Engineer: The target is the EH domain of UBA domain-containing protein 8 from Schizosaccharomyces pombe.

Target sequence: DRSNFYQLFSKIDNENKGYIVGGEAVPFFMASHLDSEELARIWDTVDTQDRGYIDKDEFAVAMEIIKLRLSGKSLASILAYDDNPTEPTMQQNLVSDDT

Starting binder sequence: SNNMTPEENEKEKKEILKKLDELLKELEELMEKAKKEKKISGKDFLKQQAIKNEMLRLRKKLLRTGEVTPRVIRRHERIVRAYEEISEKVRKKL

This is the structural model for those sequences.
Amino acid sequence: DRSNFYQLFSKIDNENKGYIVGGEAVPFFMASHLDSEELARIWDTVDTQDRGYIDKDEFAVAMEIIKLRLSGKSLASILAYDDNPTEPTMQQNLVSDDT
Amino acid sequence: SNNMTPEENEKEKKEILKKLDELLKELEELMEKAKKEKKISGKDFLKQQAIKNEMLRLRKKLLRTGEVTPRVIRRHERIVRAYEEISEKVRKKL
């Protein structure tokens, strides 16, 4: 729901700057329990001009991607399409390998 | 190799834990400085968080198992390199 995300953006951007930086947005992204590498990919996707900060529309898109991810869609399918429902999947942490 | 004596393992464990604790402190200080900086991308802030999480996980595993295997050493080396790369990038922007 876009209106809910815009309200959250206004609360985060309490100085009404019209944008939020990573340190302001990250606590809310982290509440999703998605791992930080996945969240970084989501940030990179919505910050299309690589400005380092995001406005309310970019924030809303990031939250929509997070919502779809939490509903069970894979990140790959979400980032490839606007709407691509998939089977629910377990969220994974980073895994180290030994070669 | 797995040919470490218990004494060598304990020494290496202590060195890794000490380094992780030092880097965690440095990373947390850097993240606090970067917290409200417009020049520091949310992507980079999230990468700092990911590296912090990896440090904490390795620290926890090493304290639990006590074993410094080749896998632990390689993981530690990857974490240190990742930290150095992101910290250099972030410090240049601060």

Analyst: All structures and outcomes here are predictions, with no binding measurements behind them.

Engineer: Binder F45, in helix 2, rests against target G22, G23 and V26. What does F45L do?

Analyst: It ranks far worse than the start, which remains the template, the design each variant builds on. No reliable bound arrangement emerges. This interface may depend on the broad ring covering the glycines.

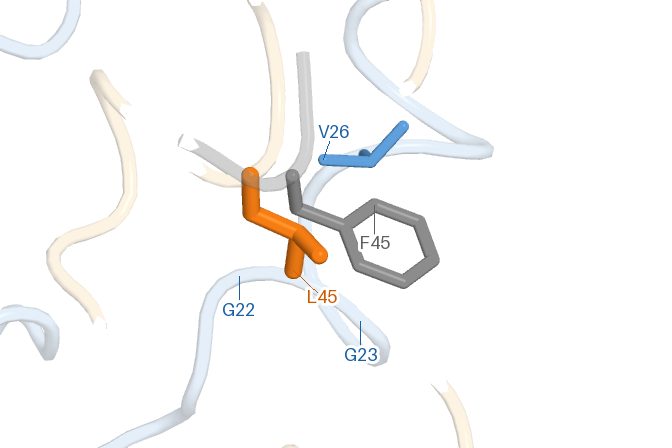
Binder F45L beside target G22, G23 and V26, with the old side chain gray, the new one orange and target residues blue. Here and below, any dashes link polar atoms that lie close in one sampled model; the text goes by what most predictions agree on, which may be fewer bonds.

Engineer: Binder K35, in helix 1, touches target G23, and their backbones share a hydrogen bond. How does K35I fare?

Analyst: It is computed to be strongly unfavorable, and K35 stays. The binder cannot be placed with confidence. Perhaps branched isoleucine disturbs the close backbone approach.

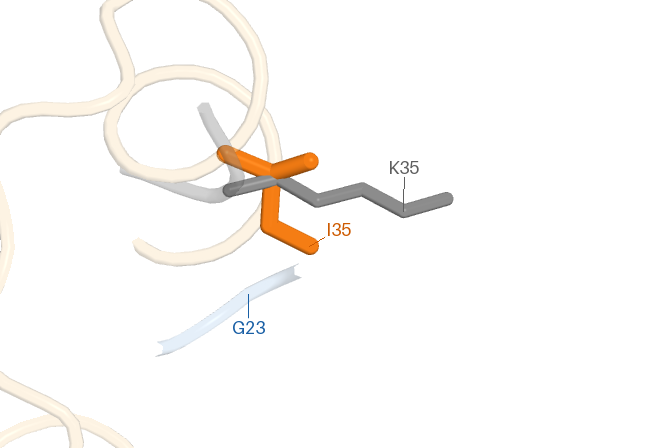
Binder K35I beside target G23.

Engineer: What about K47W+I51V+E54H? None of these helix 2 residues has a steady target partner.

Analyst: The variant ranks slightly better and becomes the template. W47 lies against target E37, M90, Q91 and L94, while V51 grazes L94. H54 hydrogen-bonds to target E37 and touches L94. Binder R78 also gains a salt bridge to target D97. The wider interface probably helps, though no single replacement can be credited.

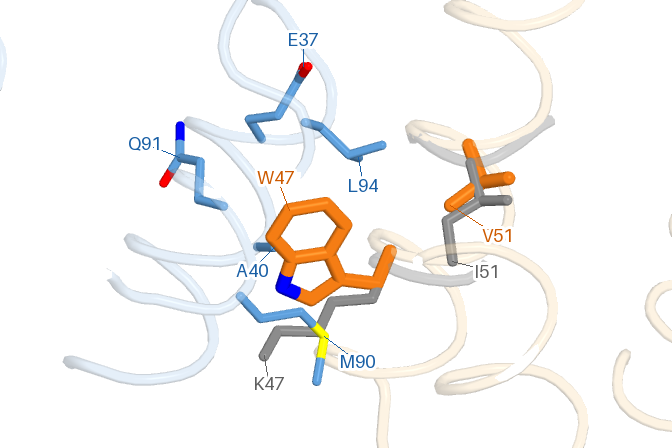
Binder K47W+I51V with target E37, A40, M90, Q91 and L94.

Engineer: And F45L on this template, where F45 touches target G23 and V26?

Analyst: Here it ranks far better and is carried forward. L45 sits against target G22 and V26. Binder S41 gains a hydrogen bond to target W43, while binder K35 loses its bond to target G23. Possibly, with helix 2 now anchored further along, leucine lets the binder settle differently. The same replacement can have opposite effects in different backgrounds.

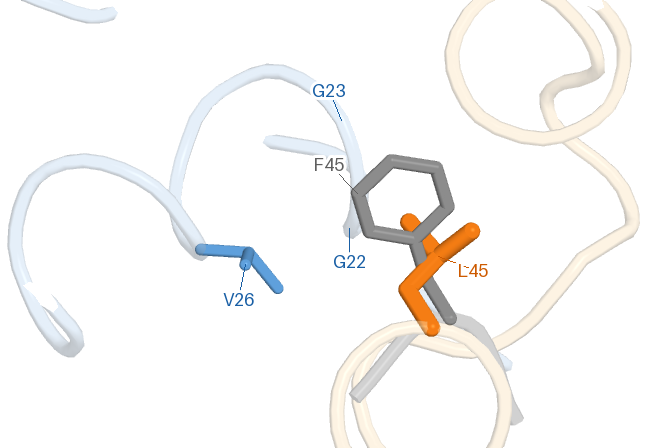
Binder F45L with target G22, G23 and V26.

Engineer: Binder K38, in a loop, now contacts target V21. What happens with K38P?

Analyst: It is computed to be favorable and joins the template. P38 only brushes target V21, but binder S41 gains contact with target G52. Proline may stiffen the loop in a useful shape.

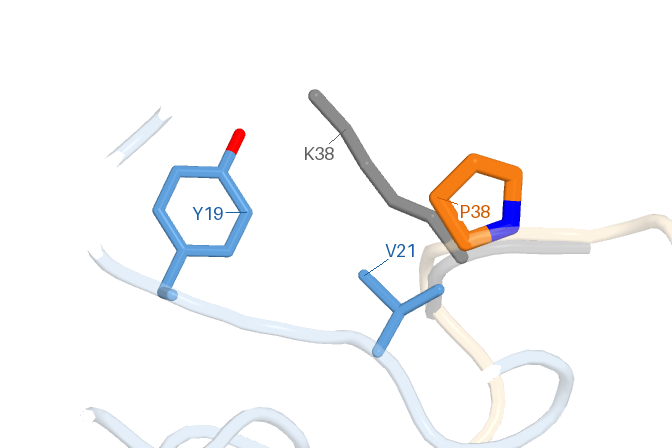
Binder K38P near target Y19 and V21.

Engineer: Binder H54 hydrogen-bonds to target E37 and touches L94. How does H54E rank?

Analyst: About level, so the template keeps H54. Glutamate touches target L94 and V95 without that bond. The bond may be dispensable, or offset by new ones from binder D44 and W47 to target Q91.

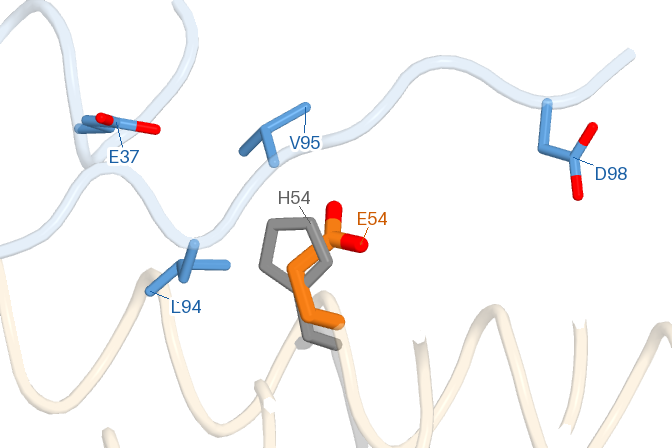
Binder H54E with target E37, L94, V95 and D98.

Engineer: Binder W47 spans target E37, A40, M90, Q91 and L94. What does W47L do?

Analyst: It is computed to be neutral and is not adopted. Leucine still reaches target A40, M90 and Q91, suggesting that a smaller hydrophobic side chain suffices.

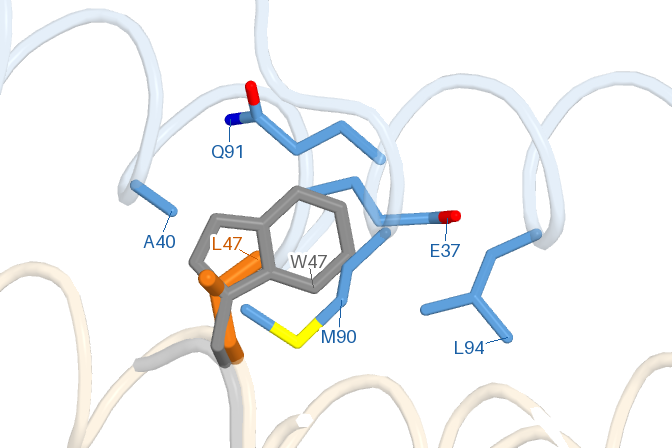
Binder W47L with target E37, A40, M90, Q91 and L94.

Engineer: And W47Y, at that same patch?

Analyst: The ranking hardly moves, and W47 stays. The binder shifts, tyrosine only skims target A40, and binder R78 loses its salt bridge to target D97. The contacts don't explain why this costs so little.

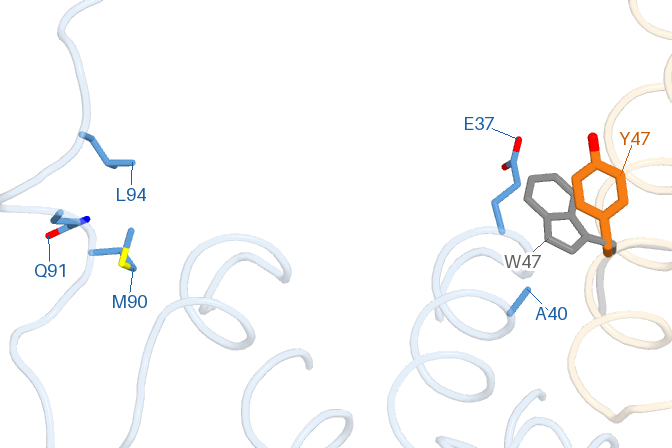
Binder W47Y with target E37, A40, M90, Q91 and L94.

Engineer: What about H54F, replacing the histidine that meets target E37 and L94?

Analyst: It ranks about the same, leaving the template unchanged. Phenylalanine lies against both residues but cannot make the hydrogen bond, which again suggests that the bond is optional.

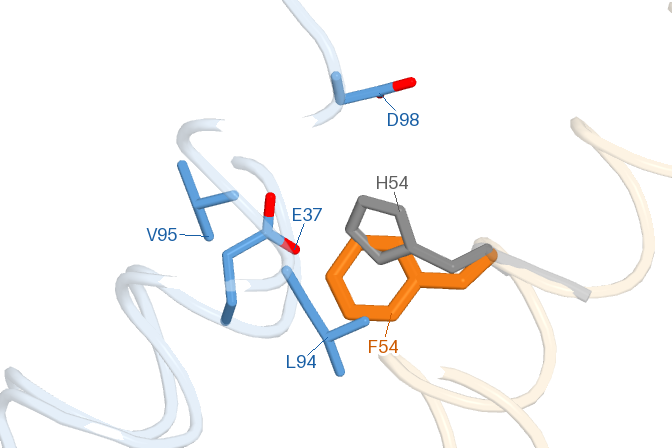
Binder H54F with target E37, L94, V95 and D98.

Engineer: Binder A50 sits against target S36 and E37, while W47 and H54 both reach target E37 and L94. How does W47K+A50Q+H54E fare?

Analyst: It ranks worse and is dropped. K47 and E54 hold no steady contact, and Q50 touches target E37. Since H54E alone is neutral, suspicion falls on the charge at 47, the bulk at 50 or the combination.

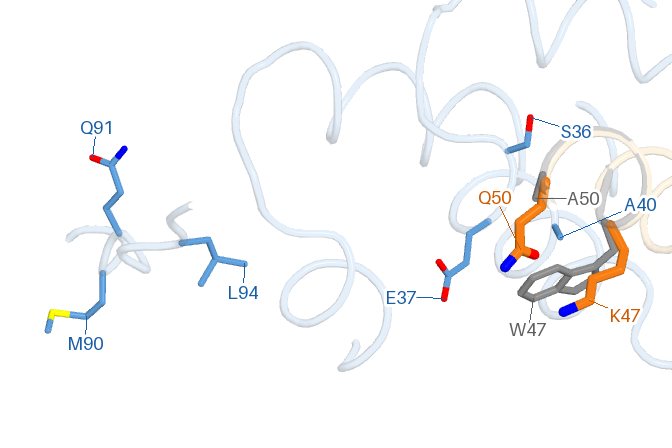
Binder W47K+A50Q with target S36, E37, A40, M90, Q91 and L94.

Engineer: Binder R78, in helix 3, touches target N93 and forms a salt bridge with D97. What does R78Q do?

Analyst: The result is neutral, and R78 stays. Glutamine makes only glancing contact with target N93, L94 and D97. A new salt bridge from binder R57 to target D98 may compensate.

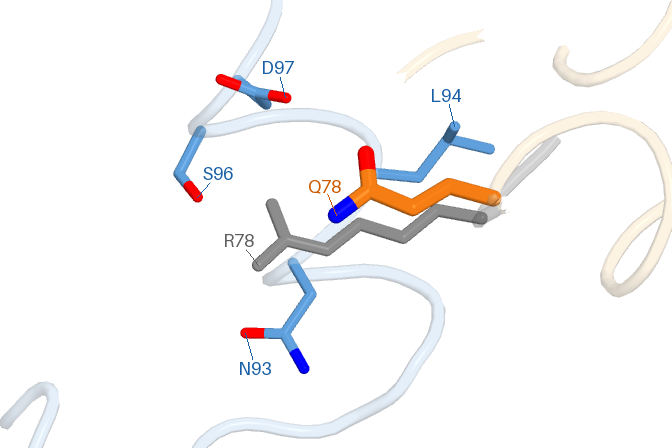
Binder R78Q with target N93, L94, S96 and D97.

Engineer: And K43S+A50Q+V72I? Binder K43 lies on target W43 and pairs with D44, A50 meets target S36 and E37, and V72 has no steady partner.

Analyst: That variant is computed to be unfavorable and is set aside. S43 touches target A40 and W43, with a hydrogen bond to D44 replacing the salt bridge. Q50 hydrogen-bonds to target D35, Q91 and the S36 backbone, and I72 stays unengaged. Binder S41 and H54 lose their bonds to target W43 and E37, respectively. The new bonds may come at the expense of the original fit.

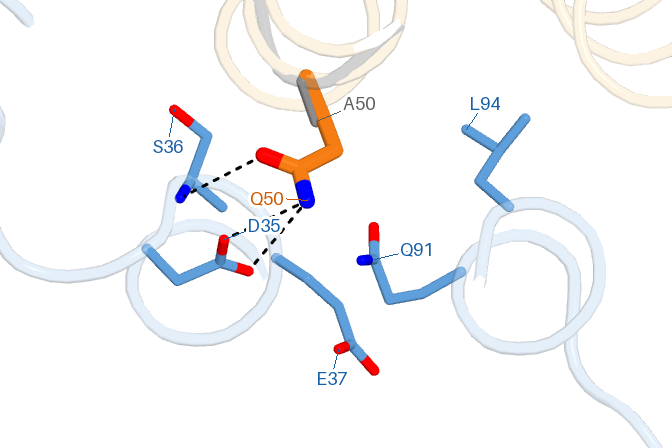
Binder A50Q with target D35, S36, E37, Q91 and L94.

Engineer: Binder I79, in helix 3, just grazes target L94. How does I79M rank?

Analyst: Level with the template, which keeps I79. Methionine finds no lasting contact, so this position seems peripheral.

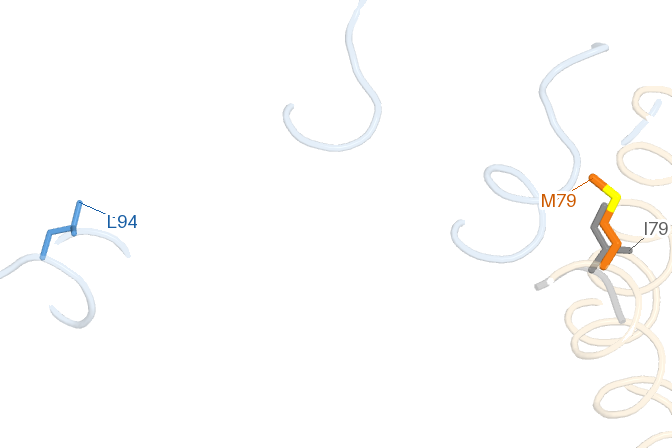
Binder I79M near target L94.

Engineer: What about W47K+A50Q+R64E? Binder W47 covers the patch around target M90 and L94, A50 meets target S36 and E37, and R64 has no steady contact.

Analyst: It ranks far worse, so the template stands. K47 only brushes target A40, P88 and Q91. Q50 touches target E37 and hydrogen-bonds to Q91, while E64 finds no partner. Lost hydrophobic packing and crowding at 50 are plausible causes, and R64E may add repulsion from this acidic target.

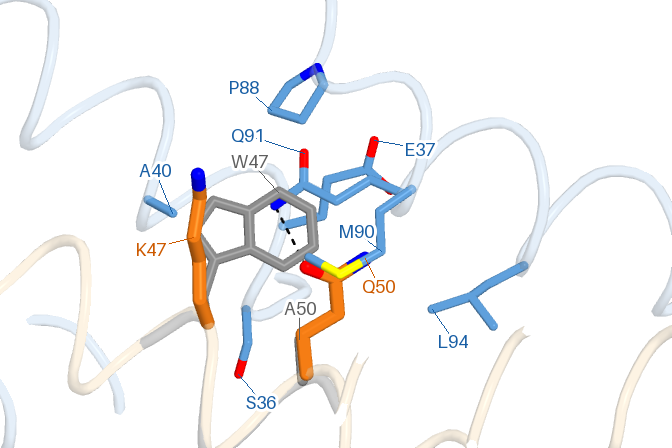
Binder W47K+A50Q with target S36, E37, A40, P88, M90, Q91 and L94.

Engineer: Binder S41 hydrogen-bonds to target W43 and touches G52, K43 pairs with target D44, and A50 meets target S36 and E37. What does S41I+K43F+A50H do?

Analyst: It is computed to be strongly unfavorable and is discarded. No dependable complex is predicted. Removing polar partners for target W43 and D44 while adding bulk probably spoils the fit, though the effects cannot be separated.

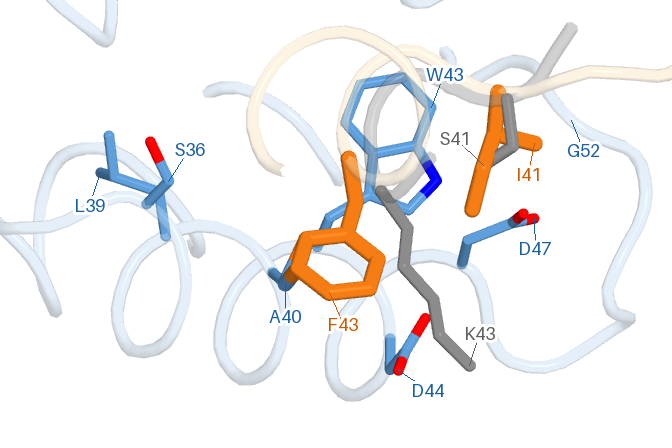
Binder S41I+K43F with target S36, L39, A40, W43, D44, D47 and G52.

Engineer: How about R78N, replacing the arginine that contacts target N93 and D97?

Analyst: It ranks about the same and is not kept. Asparagine retains only target N93, while binder K61 gains a salt bridge to target D98. The target's acidic end seems to accept alternative partners.

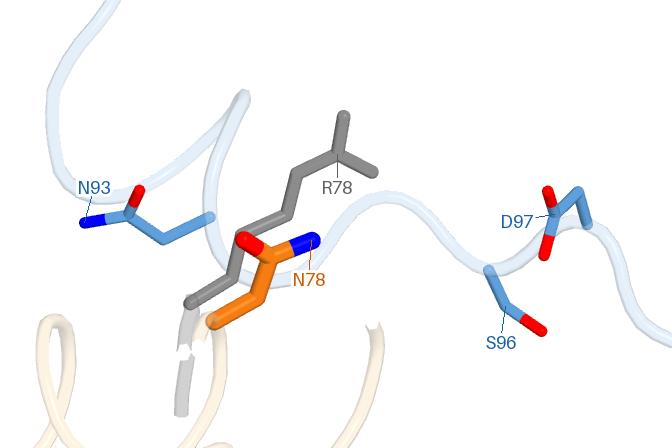
Binder R78N with target N93, S96 and D97.

Engineer: Binder E67 sits in a loop without steady target contact. What does E67K do?

Analyst: It is computed to be neutral, and E67 stays. Lysine does not engage the target either, so the charge is probably too remote to matter.

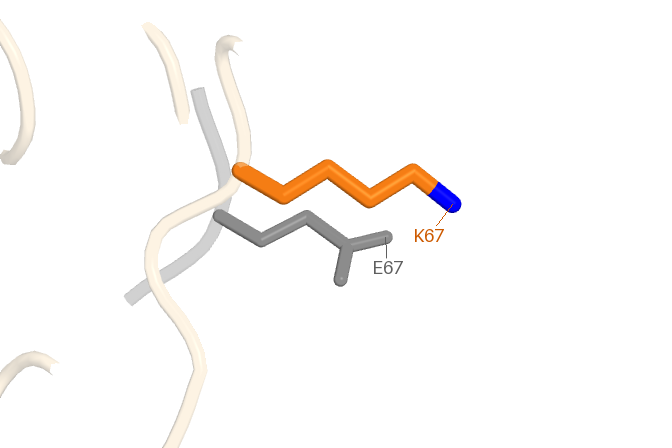
Binder E67K, with no target residue close enough to draw.

Engineer: Which design ranks best overall?

Analyst: The template carrying K38P+F45L+K47W+I51V+E54H. It ranks far better than the start, and its interface is predicted with confidence.

Final sequence: SNNMTPEENEKEKKEILKKLDELLKELEELMEKAKKEPKISGKDLLWQQAVKNHMLRLRKKLLRTGEVTPRVIRRHERIVRAYEEISEKVRKKL

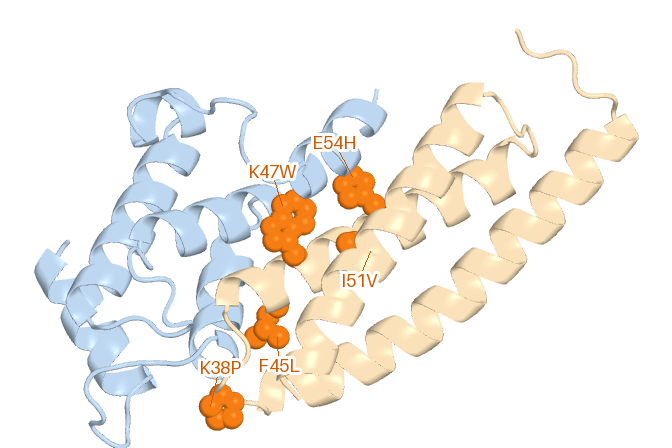
The final complex, with the target pale blue, the binder pale orange and side chains that differ from the start as orange spheres.

Engineer: What does this target want from a binder?

Analyst: The predictions favor an interface carried by helix 2. Hydrophobic L45 covers target G22 and V26, L46 meets target V26, L39 and A40, and Q49 lies against target M30 and S36. Leucine wins at 45 only with the replacements at 47, 51 and 54 in place; 46 and 49 are untested. The preceding loop favors proline at 38.

Binder position 47 accepts tryptophan, leucine or tyrosine. Positions 54 and 78 tolerate the replacements tried, despite losing a hydrogen bond or salt bridge.

The predictions also favor keeping a small alanine at 50, serine at 41 to bond with target W43, and lysine at 43 to pair with target D44, while avoiding lysine at 47 and bulk at 50. Those preferences are less certain because they rest on combined replacements. Isoleucine at binder position 35 is also one to avoid, at least in the starting background.